# Fitting a nanobody to a fungal Nudix protein

An aspartate sits in a surface loop of the target, its negative charge flanked by a serine and a cysteine on one side and by leucines and a proline on the other. The target is a Nudix hydrolase domain-containing protein from the Eurotiales fungi, and the binder is a nanobody of 113 residues.

Target sequence: MHTDKLLTFSDQFVISCGTISVDIPKQKVLLLHSHDRGVVVLPKGRKNRGESLESAAVRETIEETGYSCDLLPHMAPVKAPLSSHADQSDVPPSDGPHTEPIAVQQWVYPDGVRKLIFWFLGVADSTETPNVPVEDGEVFEARWHSFGEAGQELSFPEDRMLVEKAVEIVQTLGA

Starting nanobody: QVQLVESGGGLVQPGRSLRLSCAASGYILSFSSTAWYRQAPGKQRELVASIRTDGIINYADSVKGRFTISRDNGKNTVYLQMNSLKPEDTAVYYCNVARGLYWGQGTQVTVSS

In silico complex, binder last:
């Protein structure tokens, strides 16, 4: 019977943004393989000062994978109101597609710093040649996986849940 | 609701110019690759020009040097400036976003004397 309110000041959190990016015609999802760490993850990275969440998600995907990524409009239910309906935060919008995040994830580090990760749907073309950035601090290999195989490849259960949700949303767009 | 509305087409003489506009609502164009395609009667739809989210701009060989794609993020509108128009540029011109998921209804360009 209490609201769990949590206040975190600016020196105690970071914001990251990432994408679940798909090739809809090919039914594939874009994953990052780190052979040095032995993990398979989704692309994400820190938002810069003055950058929107959406811009950060697209930029980090391009930088880490080398693939040009667009935000994908979709029909997933959201709590975010339309600006003209400010008093409808508890009623899902009934109107057309949007590009709001499909998830927010929180990590809490041992030193108490929090990472908030905003996850967006993206779309890209798996047949393009990626423009692999030079001089990144960590080496990732971007690889496309079928929707059915991606869960087995991903190293973390939350990433599997993200891909499962993304596939569900994507499959309702075309029908 | 994502909507793309093309405008600016018409009938012009060879050598003249037109500027096409594609205004978007329900979607922010800067988050997407945007492209102009055209389709002449009896032909397949072909890419004319594109701006990708990584900043790469592409043109079909037949329009390089004559056409310029641009975007005004404040108006959420993408443009195609078409100079030195030729009869073979006659087609319905379409814009799209999200890698072909959303298309406008098209605007007719006719170049003839």
């Amino acid at each position: 019977m209490h609201t769990d309110k949590l206040l975190t000041f600016s020196d105690q959190f970071v914001i990251s943004c990432g994408t679940i990016s798909v090739d809809i015609p090919k039914q594939k999802v874009l994953l990052l393989h780190s052979h040095d760490r032995g993990v398979v993850v989704l692309p994400k990275g820190r938002k810069n000062r003055g950058e929107s969440l959406e811009s950060a998600a697209v930029r980090e995907t391009i930088e880490e994978t080398g693939y040009s990524c667009d935000l994908l409009p979709h029909m997933a239910p959201v709590k975010a109101p339309l600006s003209s309906h400010a008093d409808q935060s508890d009623v899902p919008p009934s109107d057309g597609p949007h590009t709001e995040p499909i998830a927010v994830q929180q990590w809490v580090y041992p030193d108490g710093v929090r990472k908030l990760i905003f996850w967006f749907l993206g779309v890209a073309d798996s047949t393009e040649t990626p423009n692999v950035p030079v001089e990144d601090g960590e080496v990732f290999e971007a690889r496309w996986h079928s929707f059915g195989e991606a869960g087995q490849e991903l190293s973390f259960p939350e990433d599997r849940m993200l891909v499962e949700k993304a596939v569900e949303i994507v499959q309702t767009l075309g029908a | 609701q994502v909507q793309l509305v093309e405008s600016g087409g018409g009938l012009v003489q060879p050598g003249r110019s037109l500027r096409l506009s594609c205004a978007a609502s329900g979607y922010i164009l800067s988050f997407s690759s945007t492209a102009w395609y055209r389709q002449a009667p009896g032909k397949q739809r072909e890419l004319v020009a594109s701006i990708r989210t990584d900043g790469i701009i592409n043109y079909a060989d037949s329009v390089k040097g004559r056409f310029t794609i641009s975007r005004d993020n404040g108006k959420n509108t993408v443009y195609l400036q078409m100079n030195s128009l030729k009869p073979e540029d006659t087609a319905v011109y379409y814009c799209n976003v999200a890698r072909g998921l959303y298309w406008g209804q098209g605007t007719q360009v006719t170049v003839s004397s």

Residues are numbered sequentially along each chain, not by an antibody scheme. Every structure and every effect on binding described here is computed, not measured.

The site centres on the target's loop from Ser68 to Pro73, which includes that aspartate, Asp70. Nearby lie the target's helical residues Glu54, Val58 and Ile62, and other loops bearing Pro97, Thr99, Ala124 and Glu128. The nanobody approaches with its N-terminus and its three binding loops, CDR1, CDR2 and CDR3. Each design makes one swap in the reference, the best design so far, which at first is the starting nanobody.

## Design 1: Tyr102Asn

What happens when the binder's Tyr102, in CDR3, becomes asparagine?

Result: The design ranks far lower than the reference. The tyrosine rests against the target's Pro73 and Pro97, whereas with asparagine no reliable binding pose emerges. Proline rings offer a nonpolar surface, which a short, polar amide probably covers poorly.

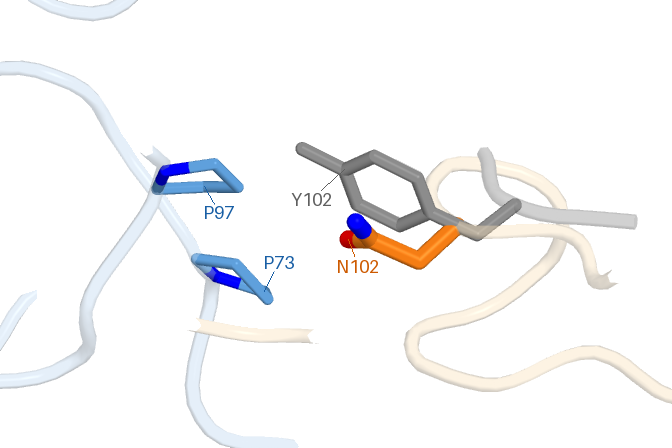
Tyr102Asn beside the target's Pro73 and Pro97, with the old side chain gray, the new one orange and target residues blue. Only one of the repeated predictions is pictured each time, with dashes for its possible hydrogen bonds; the description keeps to bonds found in a majority of the models.

## Design 2: Asn58Lys

How does a lysine fare in place of the binder's Asn58, in CDR2?

Result: The ranking is essentially unchanged, and the reference stays. Neither residue touches the target consistently, so the added charge has no evident partner. The binder's Thr53 picks up a contact with the target's Val58, to no clear benefit.

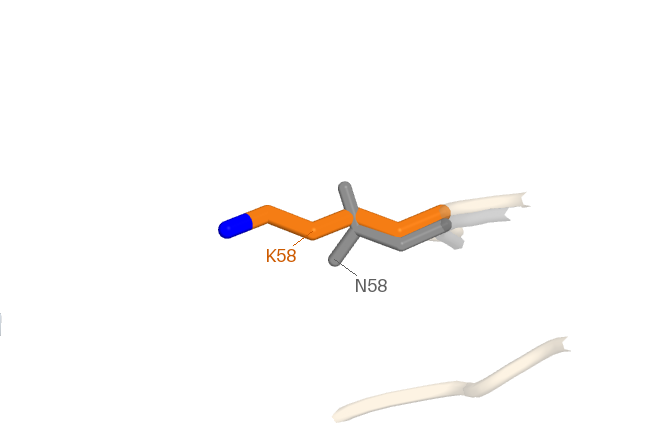
Asn58Lys, with no target residue near enough to draw.

## Design 3: Arg52Phe

What follows from replacing the binder's Arg52, in CDR2, with phenylalanine?

Result: This swap is expected to hurt badly. The arginine lies against the target's Ser68 and forms a salt bridge with its Glu128. Phenylalanine leaves the pose uncertain, plausibly because a rigid, uncharged ring is a poor match for this polar patch.

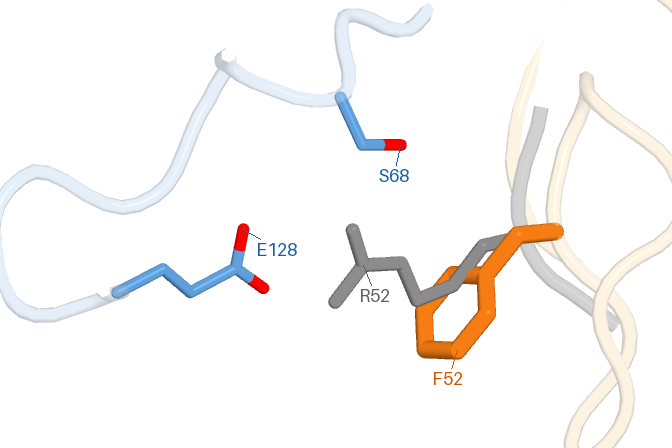
Arg52Phe laid onto the reference pose, near the target's Ser68 and Glu128.

## Design 4: Thr53Leu

Does it matter whether the binder's CDR2 position 53 holds threonine or leucine?

Result: With leucine, the design ranks far lower. Threonine hydrogen-bonds to the target's Ser68 and the backbone of Cys69, while nestling against Cys69 and Asp70. The variant has no dependable pose. Leucine lacks the hydroxyl and takes more room, and either difference could be responsible.

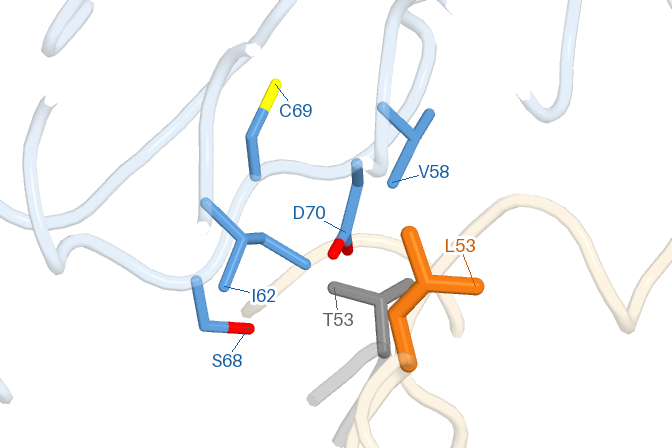
Thr53Leu laid onto the reference pose, among the target's Val58, Ile62, Ser68, Cys69 and Asp70.

## Design 5: Arg52Pro

What does proline do in place of the binder's Arg52?

Result: It is expected to hurt severely. As with phenylalanine, the complex cannot be placed with confidence. Proline has neither the charge nor the reach for arginine's salt bridge to the target's Glu128, and its ring may also distort the CDR2 backbone.

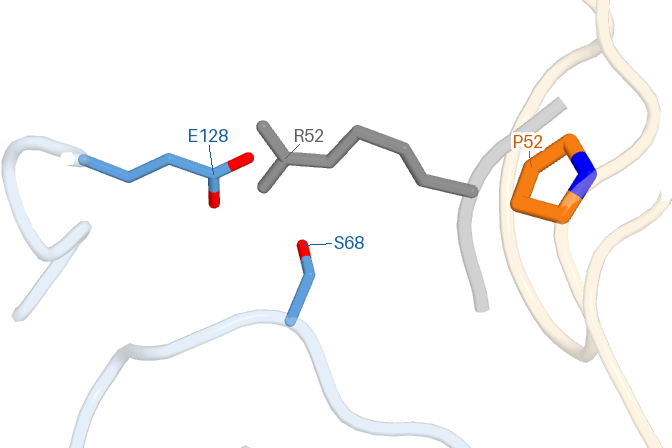
Arg52Pro near the target's Ser68 and Glu128.

## Design 6: Arg99Ser

Where does the design rank if the binder's Arg99, in CDR3, becomes serine?

Result: It ranks far below the reference. This arginine forms salt bridges with the target's Asp70 and Glu128, hydrogen-bonds to the side chain and backbone of Ser68, and leans on Ala124. Serine yields no trustworthy pose, probably because a short, neutral side chain cannot tie these groups together.

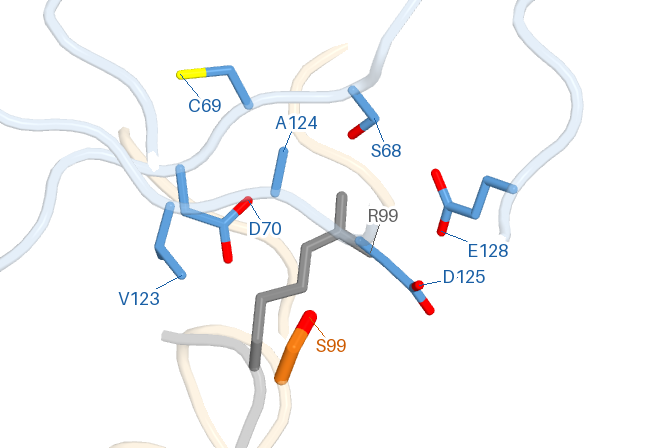
Arg99Ser laid onto the reference pose, with the target's Ser68, Asp70, Ala124 and Glu128 among the residues drawn.

## Design 7: Phe31Thr

What is the effect of exchanging the binder's Phe31, in CDR1, for threonine?

Result: The design ranks far higher and becomes the reference. Threonine keeps phenylalanine's contacts with the target's Glu54 and Leu71, including the backbone-to-backbone hydrogen bond to Leu71, and adds one with Val58.

Elsewhere, the binder's Gln1, Ile28 and Thr53 now touch the target's Gly96, Glu54 and Val58, respectively, while the binder's Asp54 leaves the target's Ile62. A compact side chain may let CDR1 settle against the helix better than a bulky ring does.

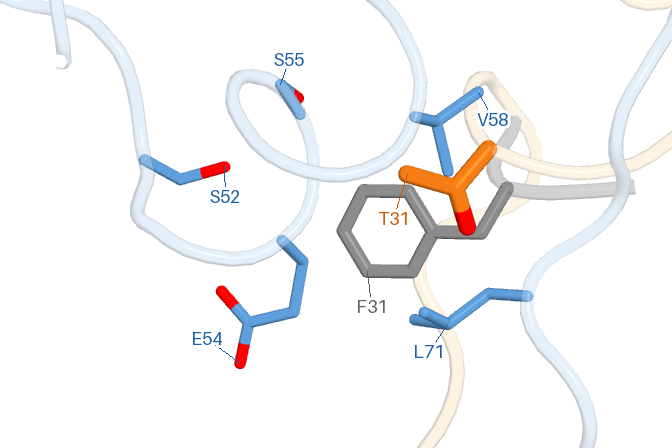
Phe31Thr beside the target's Glu54, Ser55, Val58 and Leu71.

## Design 8: Asp54Gly

With Thr31 in place, what happens if the binder's Asp54, in CDR2, becomes glycine?

Result: The swap is expected to hurt. Aspartate sits against the target's Ser68, whereas glycine only grazes Ser68 and Ile62. The binder's Thr53 gains contact with the target's Asp70, but the binder's Arg99 loses its salt bridge to that residue. The aspartate may help hold the surrounding side chains in position.

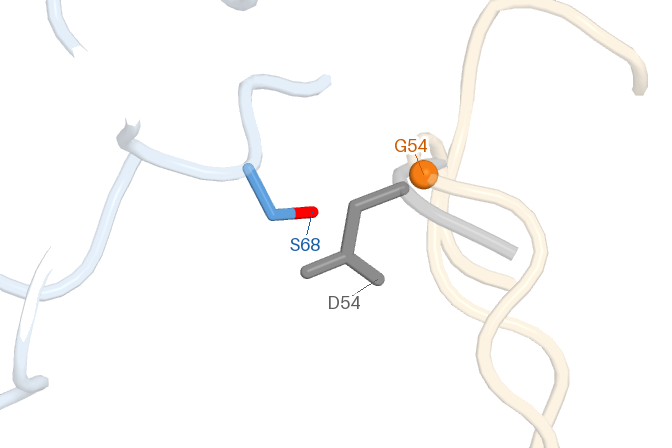
Asp54Gly next to the target's Ser68.

## Design 9: Arg52Ala

How does alanine compare with arginine at the binder's position 52?

Result: Alanine ranks far lower. It makes no lasting target contact, giving up both Ser68 and the Glu128 salt bridge. Its neighbours let go too: the binder's Thr53 loses the target's Cys69, and the binder's Asp54 loses the target's Ser68. Since an aromatic, a cyclic and a small replacement all fare poorly, arginine's length and charge probably help seat CDR2.

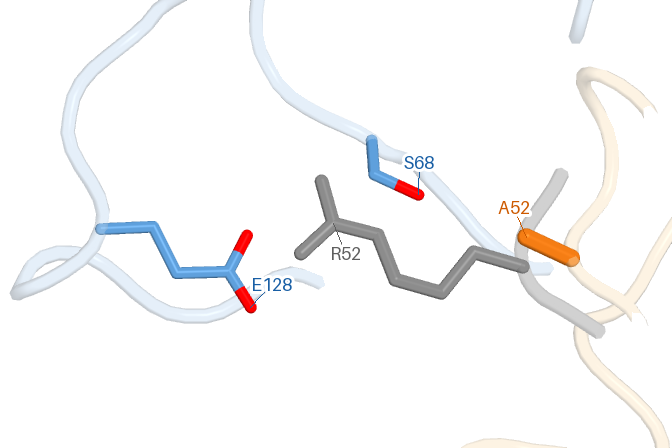
Ala in place of Arg52 near the target's Ser68 and Glu128.

## Design 10: Ser33Leu

What comes of putting leucine at the binder's Ser33, in CDR1?

Result: The swap is expected to hurt a great deal. Serine hydrogen-bonds to the target's Asp70 through both backbone and hydroxyl, and leucine retains only the backbone bond. The binder's Arg52 also loses its salt bridge to the target's Glu128, and the binder's Thr53 parts from the target's Cys69. Nonpolar bulk beside a carboxylate seems to unsettle the adjoining CDR2.

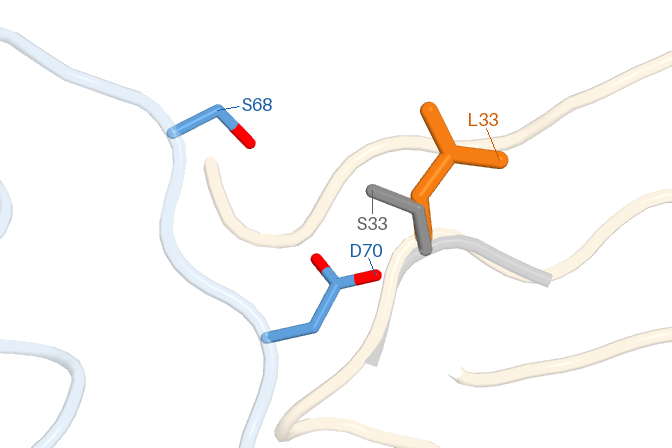
Ser33Leu beside the target's Ser68 and Asp70.

## Design 11: Tyr102Met

What changes when methionine replaces the binder's Tyr102?

Result: The design ranks about level with the reference, which is kept. Here the tyrosine lies on the target's Pro73 and Pro97 and hydrogen-bonds to the Pro73 backbone, while methionine merely brushes both prolines. That bond therefore looks dispensable. Set beside asparagine, tested in the starting nanobody, this suggests that a sizeable, largely nonpolar side chain is enough.

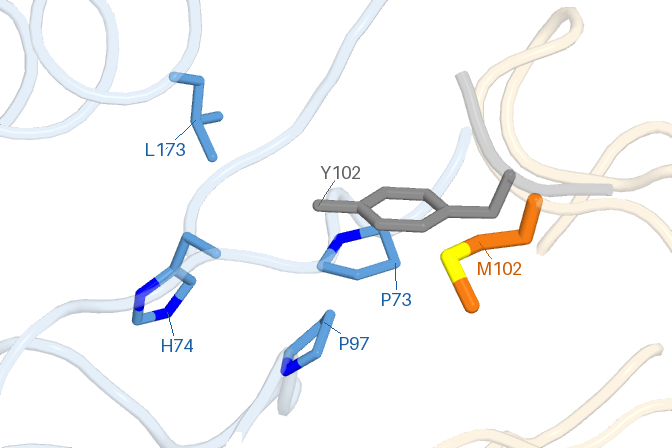
Tyr102Met near the target's Pro73, His74, Pro97 and Leu173.

## Design 12: Tyr27Arg

How does the design respond to arginine in place of the binder's Tyr27, in CDR1?

Result: It ranks much lower. Tyrosine hydrogen-bonds to the backbone of the target's Leu71 and fits against Leu71, Pro73 and Thr99, but arginine only skims Pro97.

The pose shifts: the binder's Ile28 moves from the target's Glu54 to its Pro73, Pro97 and His98, and the binder's Gln1 and Val2 lose the target's Gly96 and Pro73. The tyrosine appears to anchor this edge in a way that a flexible, charged chain cannot.

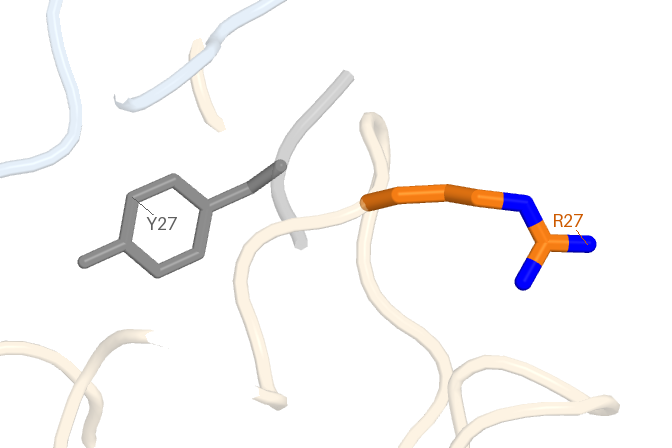
Tyr27Arg with the old binder laid onto the new pose, where no target residue is close enough to draw.

## Design 13: Ala98Val

What does valine do at the binder's Ala98, in CDR3?

Result: It is expected to help, and this design becomes the reference. Alanine is only in glancing contact with the target's Asp70, Leu71, Pro73 and Val123, whereas valine packs against Pro73. Filling this largely nonpolar gap apparently outweighs two losses: the binder's Gln1 leaves the target's Gly96, and the binder's Arg99 drops its hydrogen bond to the side chain of the target's Ser68.

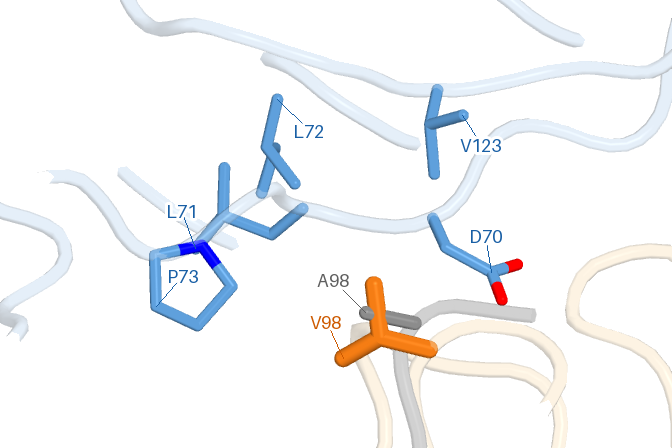
Ala98Val among the target's Asp70, Leu71, Leu72, Pro73 and Val123.

## Design 14: Val98His

What happens if the binder's new Val98 becomes histidine?

Result: The design ranks far lower. Histidine keeps valine's contact with the target's Pro73, reaches Leu72 and Val123, and hydrogen-bonds to the Leu71 backbone. The binder's Asp54 and Leu101 also gain the target's Ile62 and Pro73, respectively.

However, the binder's Tyr27 stops packing against the target's Leu71 and Pro73, and the binder's Val2 loses Pro73 as well. The larger ring seems to win its contacts by displacing more valuable ones.

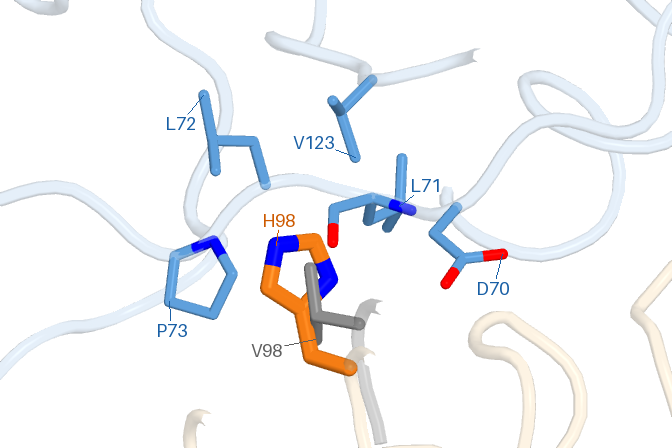
Val98His among the target's Asp70, Leu71, Leu72, Pro73 and Val123.

## Design 15: Leu101His

How does histidine fare in place of the binder's Leu101, in CDR3?

Result: This swap is expected to hurt. Leucine just reaches the target's Leu72, and histidine makes no consistent contact. So small a difference in contacts does not explain the drop.

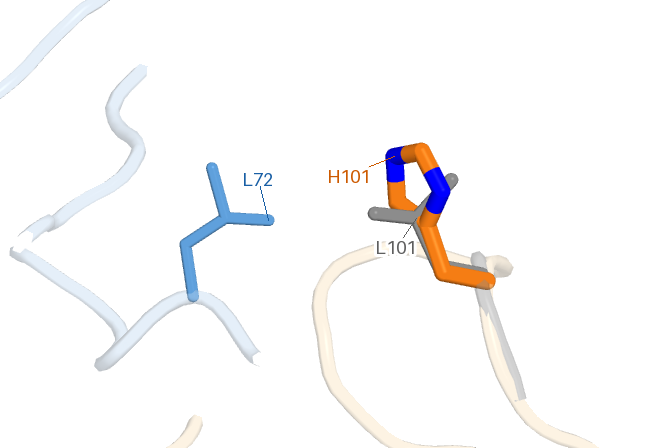
Leu101His near the target's Leu72.

## Design 16: Ser32Gly

What follows when the binder's Ser32, in CDR1, is reduced to glycine?

Result: The design ranks higher and takes over as the reference. Serine touches and hydrogen-bonds to the target's Asp70, while glycine hardly meets it, and the binder's Thr53 now packs against that aspartate. The contacts alone do not account for the gain, though glycine may relieve crowding or allow CDR1 a more comfortable backbone shape.

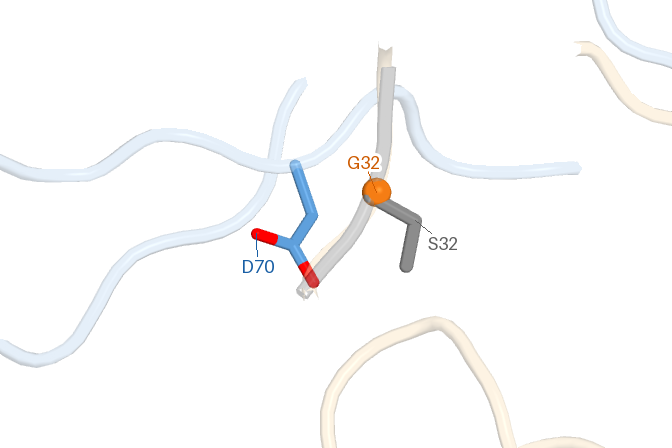
Ser32Gly beside the target's Asp70.

## Design 17: Ser33Arg

What is the effect of arginine at the binder's Ser33?

Result: It ranks lower than the reference. Arginine keeps the backbone hydrogen bond to the target's Asp70 and adds a salt bridge to Glu128, but gives up serine's hydroxyl bond to Asp70. The binder's Thr53 loses its hydrogen bonds to the target's Ser68, and the binder's Thr31 leaves the target's Val58. Together with leucine, this suggests that the position needs a small, polar side chain.

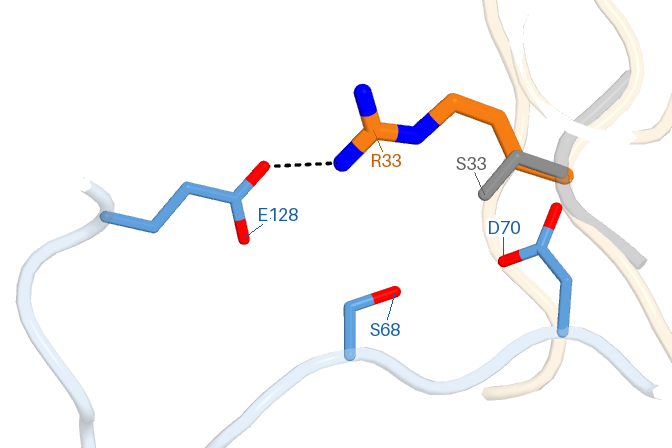
Ser33Arg near the target's Ser68, Asp70 and Glu128.

## Design 18: Val98His

Now that the binder carries Gly32, how does histidine compare with its Val98?

Result: Histidine is again expected to hurt badly. It bonds to the backbone of the target's Leu71 and touches Leu72 as well as Pro73. Meanwhile, the binder's Val2, Tyr27 and Arg52 lose their packing against the target's Pro73, Leu71 and Ser68, respectively. Seeing this in both backgrounds supports the inference that the space is too tight for the ring.

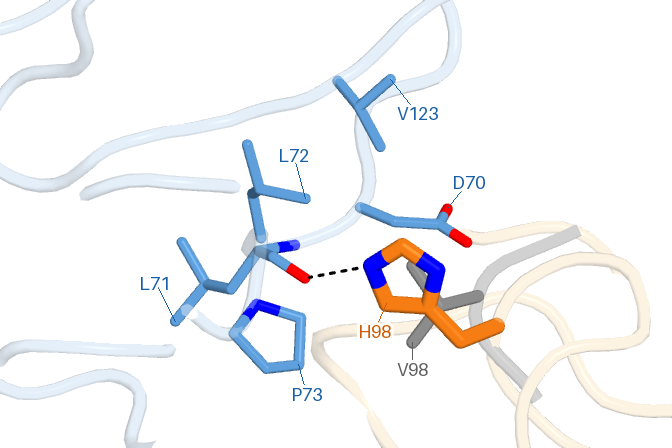
Val98His in the Gly32 background, among the target's Asp70, Leu71, Leu72, Pro73 and Val123.

## What this target wants

The best design overall is design 16, Phe31Thr/Ser32Gly/Ala98Val. It ranks far higher than the starting nanobody, and its interface is predicted with confidence.

Final sequence: QVQLVESGGGLVQPGRSLRLSCAASGYILSTGSTAWYRQAPGKQRELVASIRTDGIINYADSVKGRFTISRDNGKNTVYLQMNSLKPEDTAVYYCNVVRGLYWGQGTQVTVSS

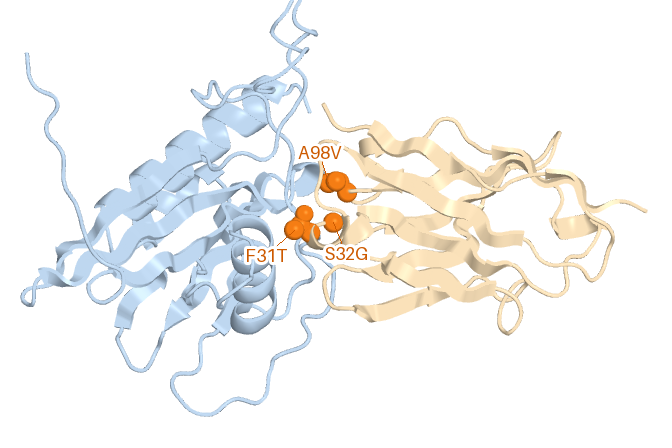
The final complex, with the target pale blue, the binder pale orange and the side chains changed by Phe31Thr/Ser32Gly/Ala98Val as orange spheres.

Around the target's Ser68, Cys69, Asp70 and Glu128, the predictions favor a polar network. The binder's Arg99 supplies the salt bridges, its Ser33 and Thr53 supply small hydrogen-bonding hydroxyls, and its Asp54 lends support. The binder's Arg52 outranks every replacement tried, although in the final design it rests on the target's Ser68 without a steady salt bridge.

Around the target's Leu71 and Pro73, they favor snug, mostly nonpolar packing from the binder: tyrosine at 27, valine at 98, leucine at 101, and tyrosine or methionine at 102. In CDR1 they favor compact residues, with threonine at 31 against the target's helix and glycine at 32.

The predictions argue against removing either of those arginines, adding bulk at binder positions 33 and 53, or placing arginine at 27, histidine at 98 or 101, or asparagine at 102. On this surface, a new hydrogen bond or salt bridge is not expected to pay off if it dislodges the neighbouring contacts.